The starting design was a 64-residue minibinder with three helices, set against a DUF6593 domain-containing protein from Jaapia argillacea MUCL 33604. It had no well-defined position on the target. All structures and outcomes here were predicted by computation, and none came from an experiment.

Target sequence: MPKLFVFSNASVLRTTLLDEQDHPIYKIHTPKKLLHSTTTITRYSRPSSQEAESERDEEEMARIHWRYIQHSRLVLEGKIFTMSNMLERTGFCGRDRKFTAPDGLEYKWVMRRHSMKLVLNDTSDTVVVKFHEGSPGFFSPKRRSYLEIFPNGQHMIDIIVSTFVYLEWKRRESRR

Starting design: EEEYSLEFLLKELREMDEDEGYSDDFWEDMREYFREAIKGNDKITREEFIRILHRFLREYGLNN

Structure prediction before any mutation:
């Protein structure tokens, strides 16, 4: 079954990702500054069903160090990645970004003006993640944005969320 | 919408990258590039600053 991660608001740098029961899964925080320097992605731990009374913990899952001259960096699982090396430009006009995941497989973020999806980077283009952009509700029903994570991506959610946050912000910056 | 002085934005940018050790000549080249791009205006929006910065970096041979 796909997992749905719902954004609590329209921001990608200052928001919370919620499950379908509105329980927080990740907190994405960026201090308000004229030029963004650091985004922190915090994972909430869930108690087991038998330990539901346990207090929830927060743990920094990833950190993005934004740079405007040098390459931005991602800290994930104690490793430091240079984003331009990790996410290689590919596809039509260099809009897509591919990476090799820890499972040894190559994935590709297919980026378009109004959509993003993650696919296996093979001839099948099997979908792994879809981003569903919401609407504010002015001319259509109000809808929240969410990530749809298919079973074939559920073993690597942290890297999916981390790369998504980086790339979606870059996409929004370029559309200005 | 909100505009800031060019000098303020360049100071903020340099402070972020101070650990990378770019020369004073690099920063002066950047300042001159911006001054020509904004044609004597004293203020610029954040969005325009970023757009001109990316253009400067491409011309300087740094592909960010």
């Amino acid at each position: 079954m796909p997992k749905l991660f719902v954004f609590s608001n329209a921001s990608v740098l200052r928001t919370t990702l919620l499950d379908e029961q509105d329980h927080p899964i990740y907190k994405i925080h960026t201090p308000k500054k004229l030029l963004h320097s650091t985004t922190t992605i915090t994972r909430y731990s869930r108690p087991s069903s038998q330990e539901a009374e346990s207090e929830r913990d927060e743990e920094e899952m990833a950190r993005i160090h934004w740079r405007y001259i040098q390459h931005s960096r991602l800290v994930l699982e104690g490793k430091i990645f240079t984003m331009s090396n990790m996410l290689e430009r590919t596809g039509f006009c260099g809009r897509d970004r591919k990476f090799t995941a820890p499972d040894g497989l190559e994935y590709k973020w297919v980026m378009r003006r109004h959509s993003m999806k993650l696919v296996l980077n093979d001839t099948s283009d099997t979908v792994v993640v879809k981003f569903h952009e919401g609407s504010p509700g002015f001319f259509s029903p109000k809808r929240r944005s969410y990530l749809e994570i298919f079973p074939n991506g559920q073993h690597m959610i942290d890297i999916i969320v981390s790369t998504f946050v980086y790339l979606e912000w870059k996409r929004r910056e370029s559309r200005r | 919408e909100e505009e800031y002085s060019l000098e303020f934005l360049l100071k903020e940018l340099r402070e972020m990258d101070e650990d990378e050790g770019y020369s004073d000549d690099f920063w002066e080249d950047m300042r001159e590039y911006f001054r020509e791009a904004i044609k004597g205006n004293d203020k610029i929006t954040r969005e325009e600053f970023i757009r001109i910065l990316h253009r400067f970096l491409r011309e300087y041979g740094l592909n960010n």

## Round 1: L13F and N63T

L13F in helix 1 and N63T in the C-terminal loop together ranked lower than the starting design, the first reference. One enlarged a hydrophobic side chain and the other exchanged small polar groups. Neither design had a reliable placement, so contacts could not explain the loss.

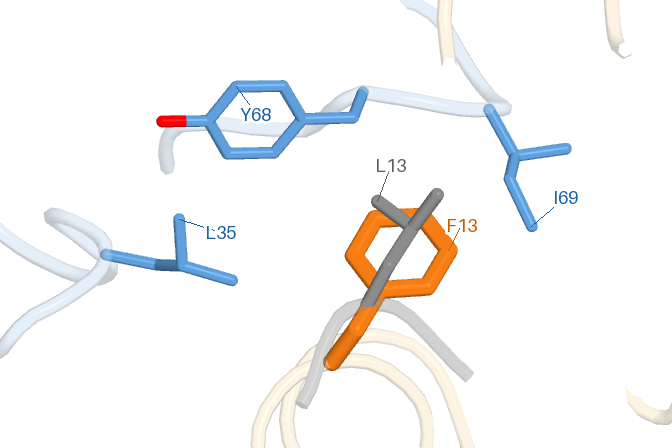
L13F near target Leu35, Tyr68 and Ile69, with the old side chain gray, the new one orange and target residues blue. Each close-up shows one of several predicted models, with close polar atoms joined by dashes; the description keeps to bonds found in a majority of the models.

## Round 2: L13M

L13M also ranked lower. Methionine is hydrophobic like leucine but unbranched and more flexible. The binding mode remained uncertain, so a preference for leucine's shape was only a possibility.

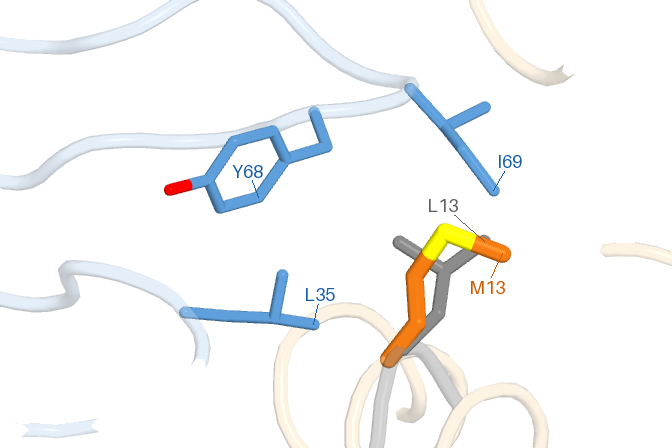
L13M with target Leu35, Tyr68 and Ile69.

## Round 3: E12I and L53I

Pairing E12I in helix 1 with L53I in helix 3 left the ranking about unchanged. Removing a charge and shifting a side-chain branch did not settle the binder on the target, and neither mutation was kept.

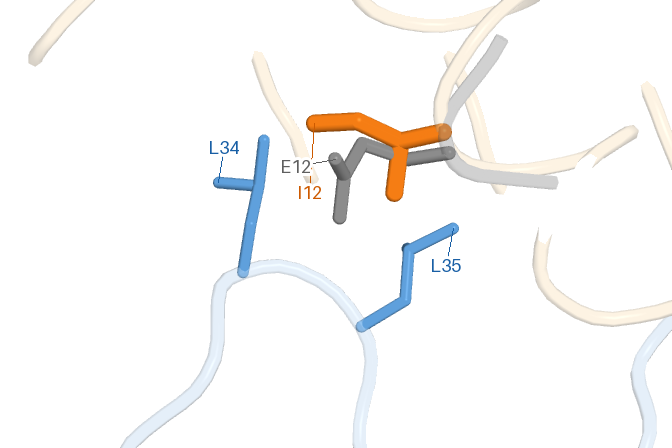
E12I beside target Leu34 and Leu35.

## Round 4: D17E

D17E, in helix 1, ranked about level with the reference. The acidic side chain grew by one methylene, but there were still no dependable contacts to compare.

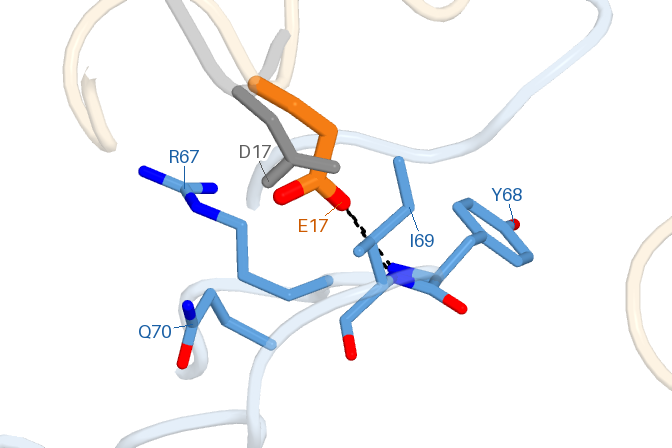
D17E with target Arg67, Tyr68, Ile69 and Gln70.

## Round 5: Y22W

Y22W made no appreciable difference to the ranking. A larger aromatic group in the loop after helix 1 left the placement unresolved, and the starting design remained the reference.

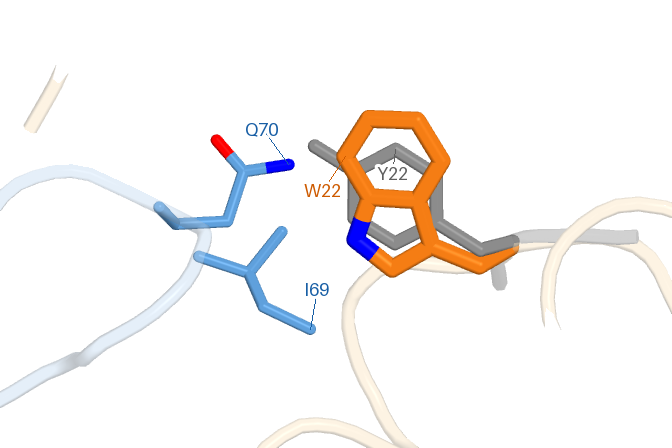
Y22W near target Ile69 and Gln70.

## Round 6: F8L

F8L ranked higher and became the reference. The binder now had a discernible position, with helix 1 against two target loop segments, around Leu35 and Ile69. The new Leu8 only grazed target Leu34, so the gain may have been indirect, with the smaller side chain letting the helix settle.

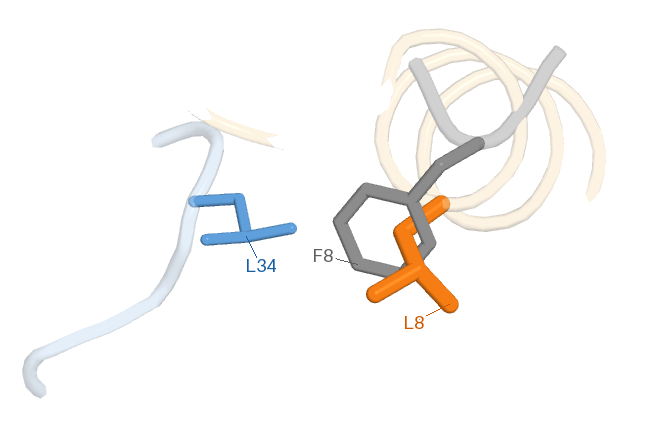
F8L beside target Leu34.

## Round 7: L13E

With L13E the design ranked lower. Binder Leu13 had rested against target Leu35 and Ile69, whereas the glutamate variant lost its defined placement. Burying a carboxylate between these hydrophobic side chains was probably costly.

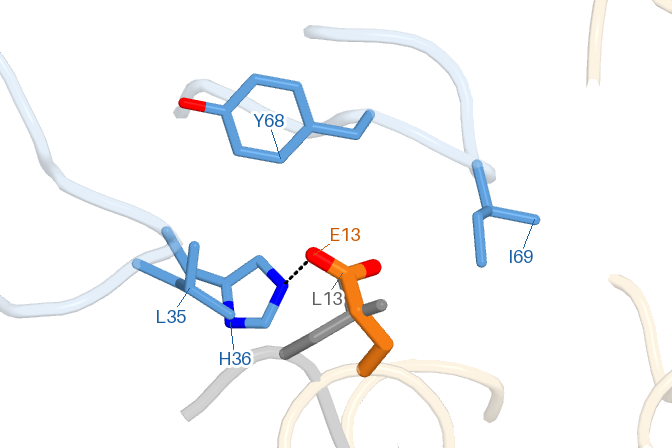
L13E with target Leu35, His36, Tyr68 and Ile69.

## Round 8: D17E and E20A

D17E and E20A, both in helix 1, ranked far higher and were carried forward. Binder Asp17 had simply lain against target Ile69. Glu17 contacted target Arg67, Ile69 and Gln70, and hydrogen-bonded to the backbone of Tyr68, Ile69 and Gln70, as well as to the Gln70 side chain. Binder Ala20 kept the contact that Glu20 had made with Gln70.

Nearby, binder Met16 gained packing and a hydrogen bond from its backbone to target Arg67. Binder Asp19 gained a hydrogen bond to target Gln70 as Tyr22 lost one, and binder Glu12 lost its bond to the target Leu35 backbone.

Glutamate's extra reach plausibly let it engage the loop's backbone amides, while alanine removed a neighboring negative charge. However, D17E alone had been neutral in round 4, before F8L, so neither mutation could take sole credit.

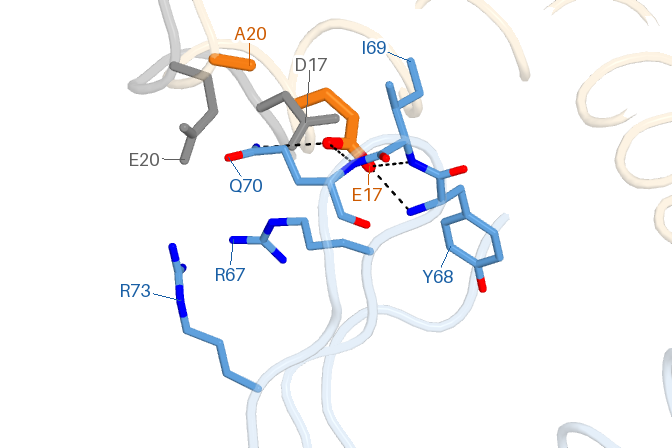
D17E and E20A with target Arg67, Tyr68, Ile69, Gln70 and Arg73.

## Round 9: R46F and E47K

The helix 3 pair R46F and E47K ranked about the same as the reference and was not kept. Binder Arg46 had hydrogen-bonded to the backbone of target Lys33 and Leu34; Phe46 instead leaned on Leu35 and Glu173. Binder Lys47 still touched target Arg176 but lacked Glu47's salt bridge. Binder Glu12 gained contact with target Lys33 and hydrogen bonds to the Leu34 and Leu35 backbone, while binder Asn64 lost its bond to target His71. Gains and losses may have offset each other.

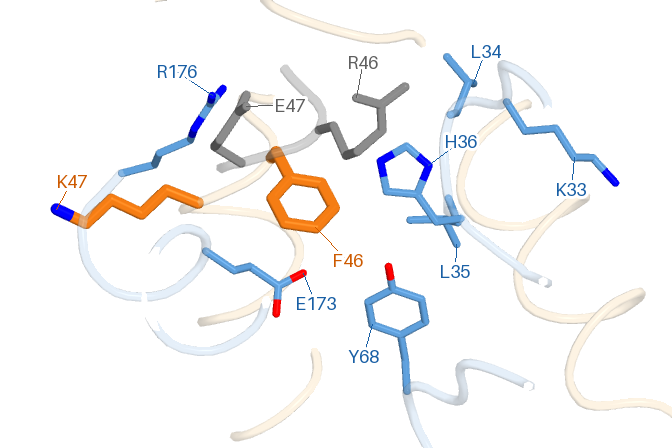
R46F and E47K with target Lys33, Leu34, Leu35, Glu173 and Arg176 among the residues drawn.

## Round 10: E17I and L53R

E17I with L53R ranked far lower, and the binder no longer had a clear position. Isoleucine could not reproduce Glu17's side-chain hydrogen bonds to the target loop, and arginine put a charge where binder Leu53 had met target Tyr68. Either could have caused the fall.

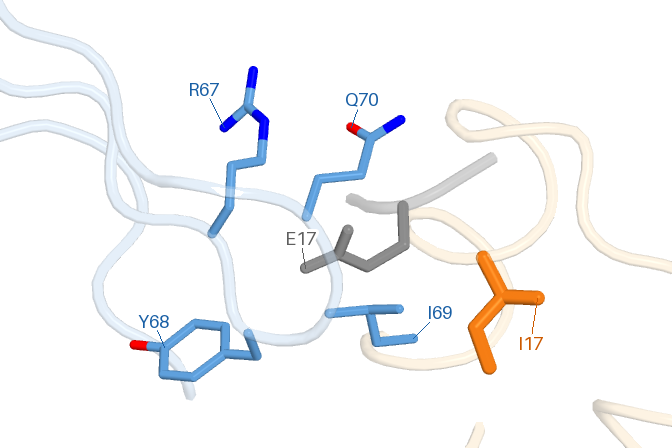
E17I with target Arg67, Tyr68, Ile69 and Gln70.

## Round 11: L13E and F49I

A far lower ranking followed L13E combined with F49I in helix 3. Binder Leu13 and Phe49 had both pressed against target Leu35, with Leu13 also reaching Ile69, and the variant could not be placed reliably. L13E had already been unfavorable alone, but the share due to the smaller Ile49 was unknown.

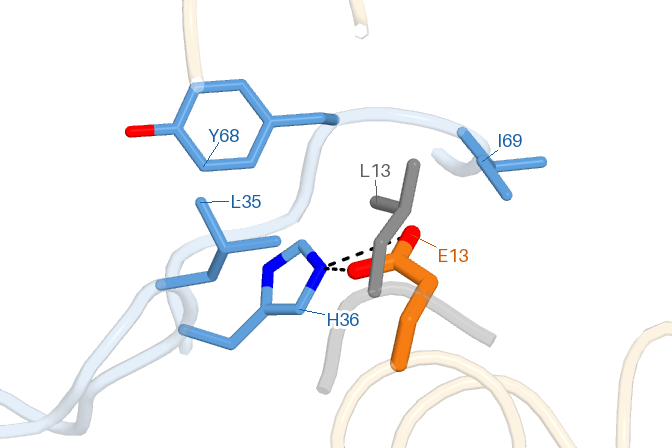
L13E near target Leu35, His36, Tyr68 and Ile69.

## Round 12: M30V

M30V, in helix 2, hardly moved the ranking and was set aside. Binder Met30 had only brushed target Ile69, and the shorter valine made no consistent contact, suggesting that this touch contributed little.

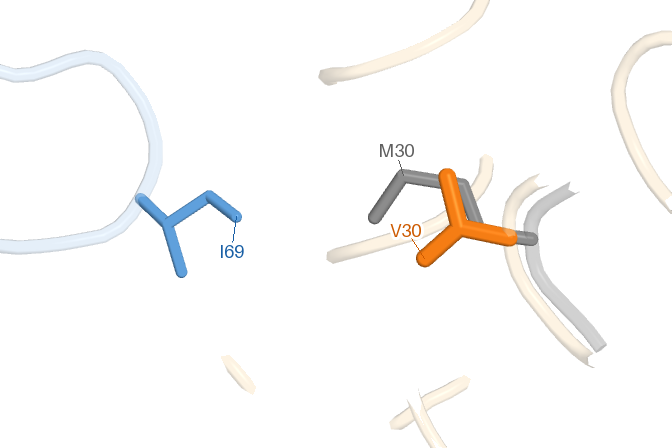
M30V near target Ile69.

## Round 13: Y22Q and W27S

Y22Q in the loop and W27S in helix 2 together ranked lower. Both aromatic residues had lain against target Ile69; Gln22 still did, but Ser27 had no lasting contact. Binder Leu9 lost its contact with target Leu35, and binder Glu17 and Asp19 lost packing and a hydrogen bond, respectively, with target Gln70. New contacts from binder Leu13, Ile50 and the Glu17 backbone did not compensate. Thinner hydrophobic cover around Ile69 was a likely cause.

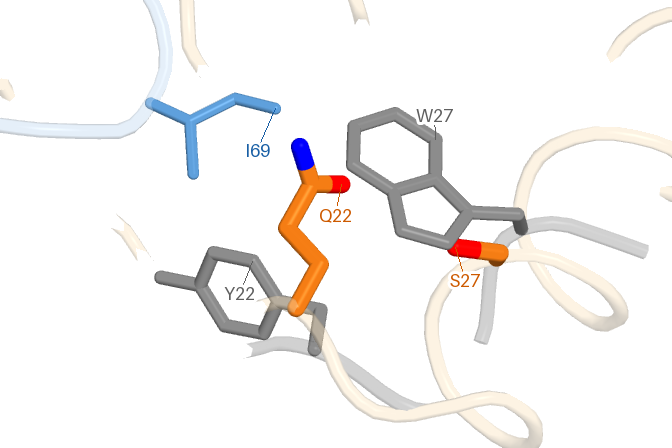
Y22Q and W27S around target Ile69.

## Round 14: R51N

The ranking held roughly steady with R51N in helix 3, and the reference stood. Binder Arg51 had scarcely reached target Arg176, and asparagine made no persistent contact. The hydrogen bond from binder Asn64 to target His71 also disappeared, so both interactions seemed dispensable.

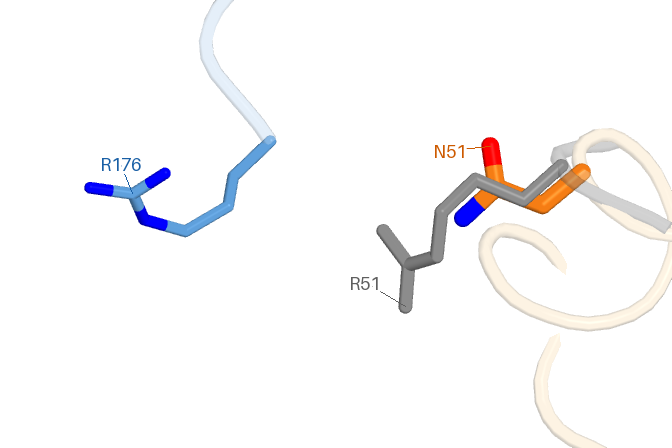
R51N near target Arg176.

## Round 15: L9F and E12A

L9F and E12A, both in helix 1, ranked higher and gave a new reference. Binder Phe9 sat against target Leu34 and Leu35, as Leu9 had. Binder Glu12 had rested on Leu34, whereas Ala12 lightly touched both leucines. A broader nonpolar face and one less charge probably suited this hydrophobic patch, although the two effects were not separated.

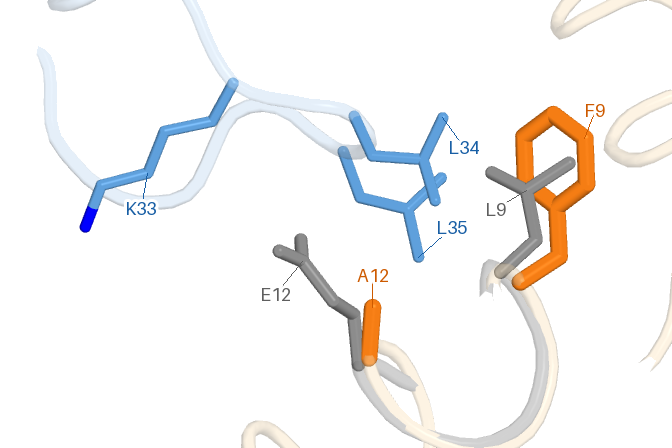
L9F and E12A with target Lys33, Leu34 and Leu35.

## Round 16: F9G and D19N

F9G with D19N, again in helix 1, ranked lower. Gly9 retained only a trace of Phe9's contact with target Leu34 and Leu35, and Asn19 skimmed target Gln70 without Asp19's hydrogen bond. Binder Arg46 gained contacts with target Leu34 and His36. The lost packing, the lost bond and glycine's poor helix propensity could each have contributed.

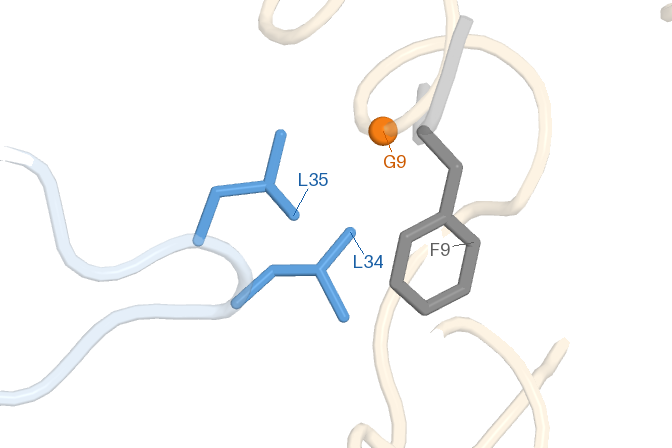
F9G beside target Leu34 and Leu35.

## The final design and the target's preferences

The round 15 design was the best overall, carrying F8L, L9F, E12A, D17E and E20A. It ranked far higher than the start and had a confidently predicted interface.

Final design: EEEYSLELFLKALREMEEDAGYSDDFWEDMREYFREAIKGNDKITREEFIRILHRFLREYGLNN

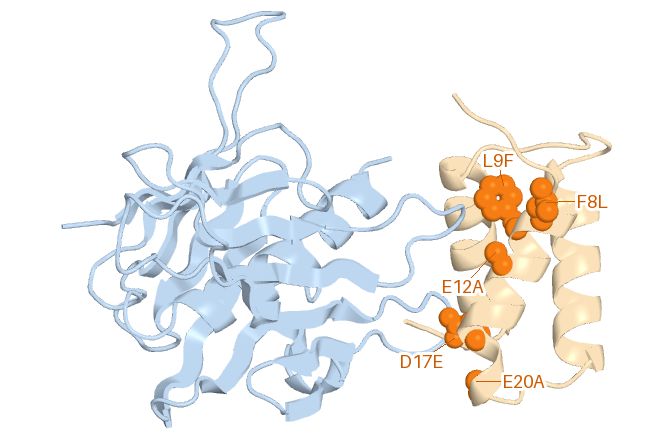
The final complex, with the target pale blue, the binder pale orange and side chains that differ from the start as orange spheres.

The predictions favored hydrophobic cover over two target loop segments. Binder Tyr4 and Phe9 covered target Leu34, while Phe9, Met16 and Phe49 met Leu35. Binder Tyr22, Phe26, Trp27 and Leu57 surrounded target Ile69, and Ile50 lay against Tyr68. Binder Leu13 bridged the two segments and outranked every replacement tried.

The favored polar anchor was binder Glu17, bonded to the target backbone from Tyr68 to Gln70 and supported by Asp19 and the Met16 backbone. Leucine at binder position 8 was preferred to phenylalanine, and alanines at 12 and 20 were part of higher-ranking pairs. Positions 30, 46, 47 and 51 tolerated the changes tried.

The clearest thing to avoid was a negative charge at binder position 13. With less certainty, because the mutations came in pairs, the predictions also disfavored a nonpolar residue at 17, a charge at 53, loss of Asp19, and smaller side chains at 9, 22, 27 and 49.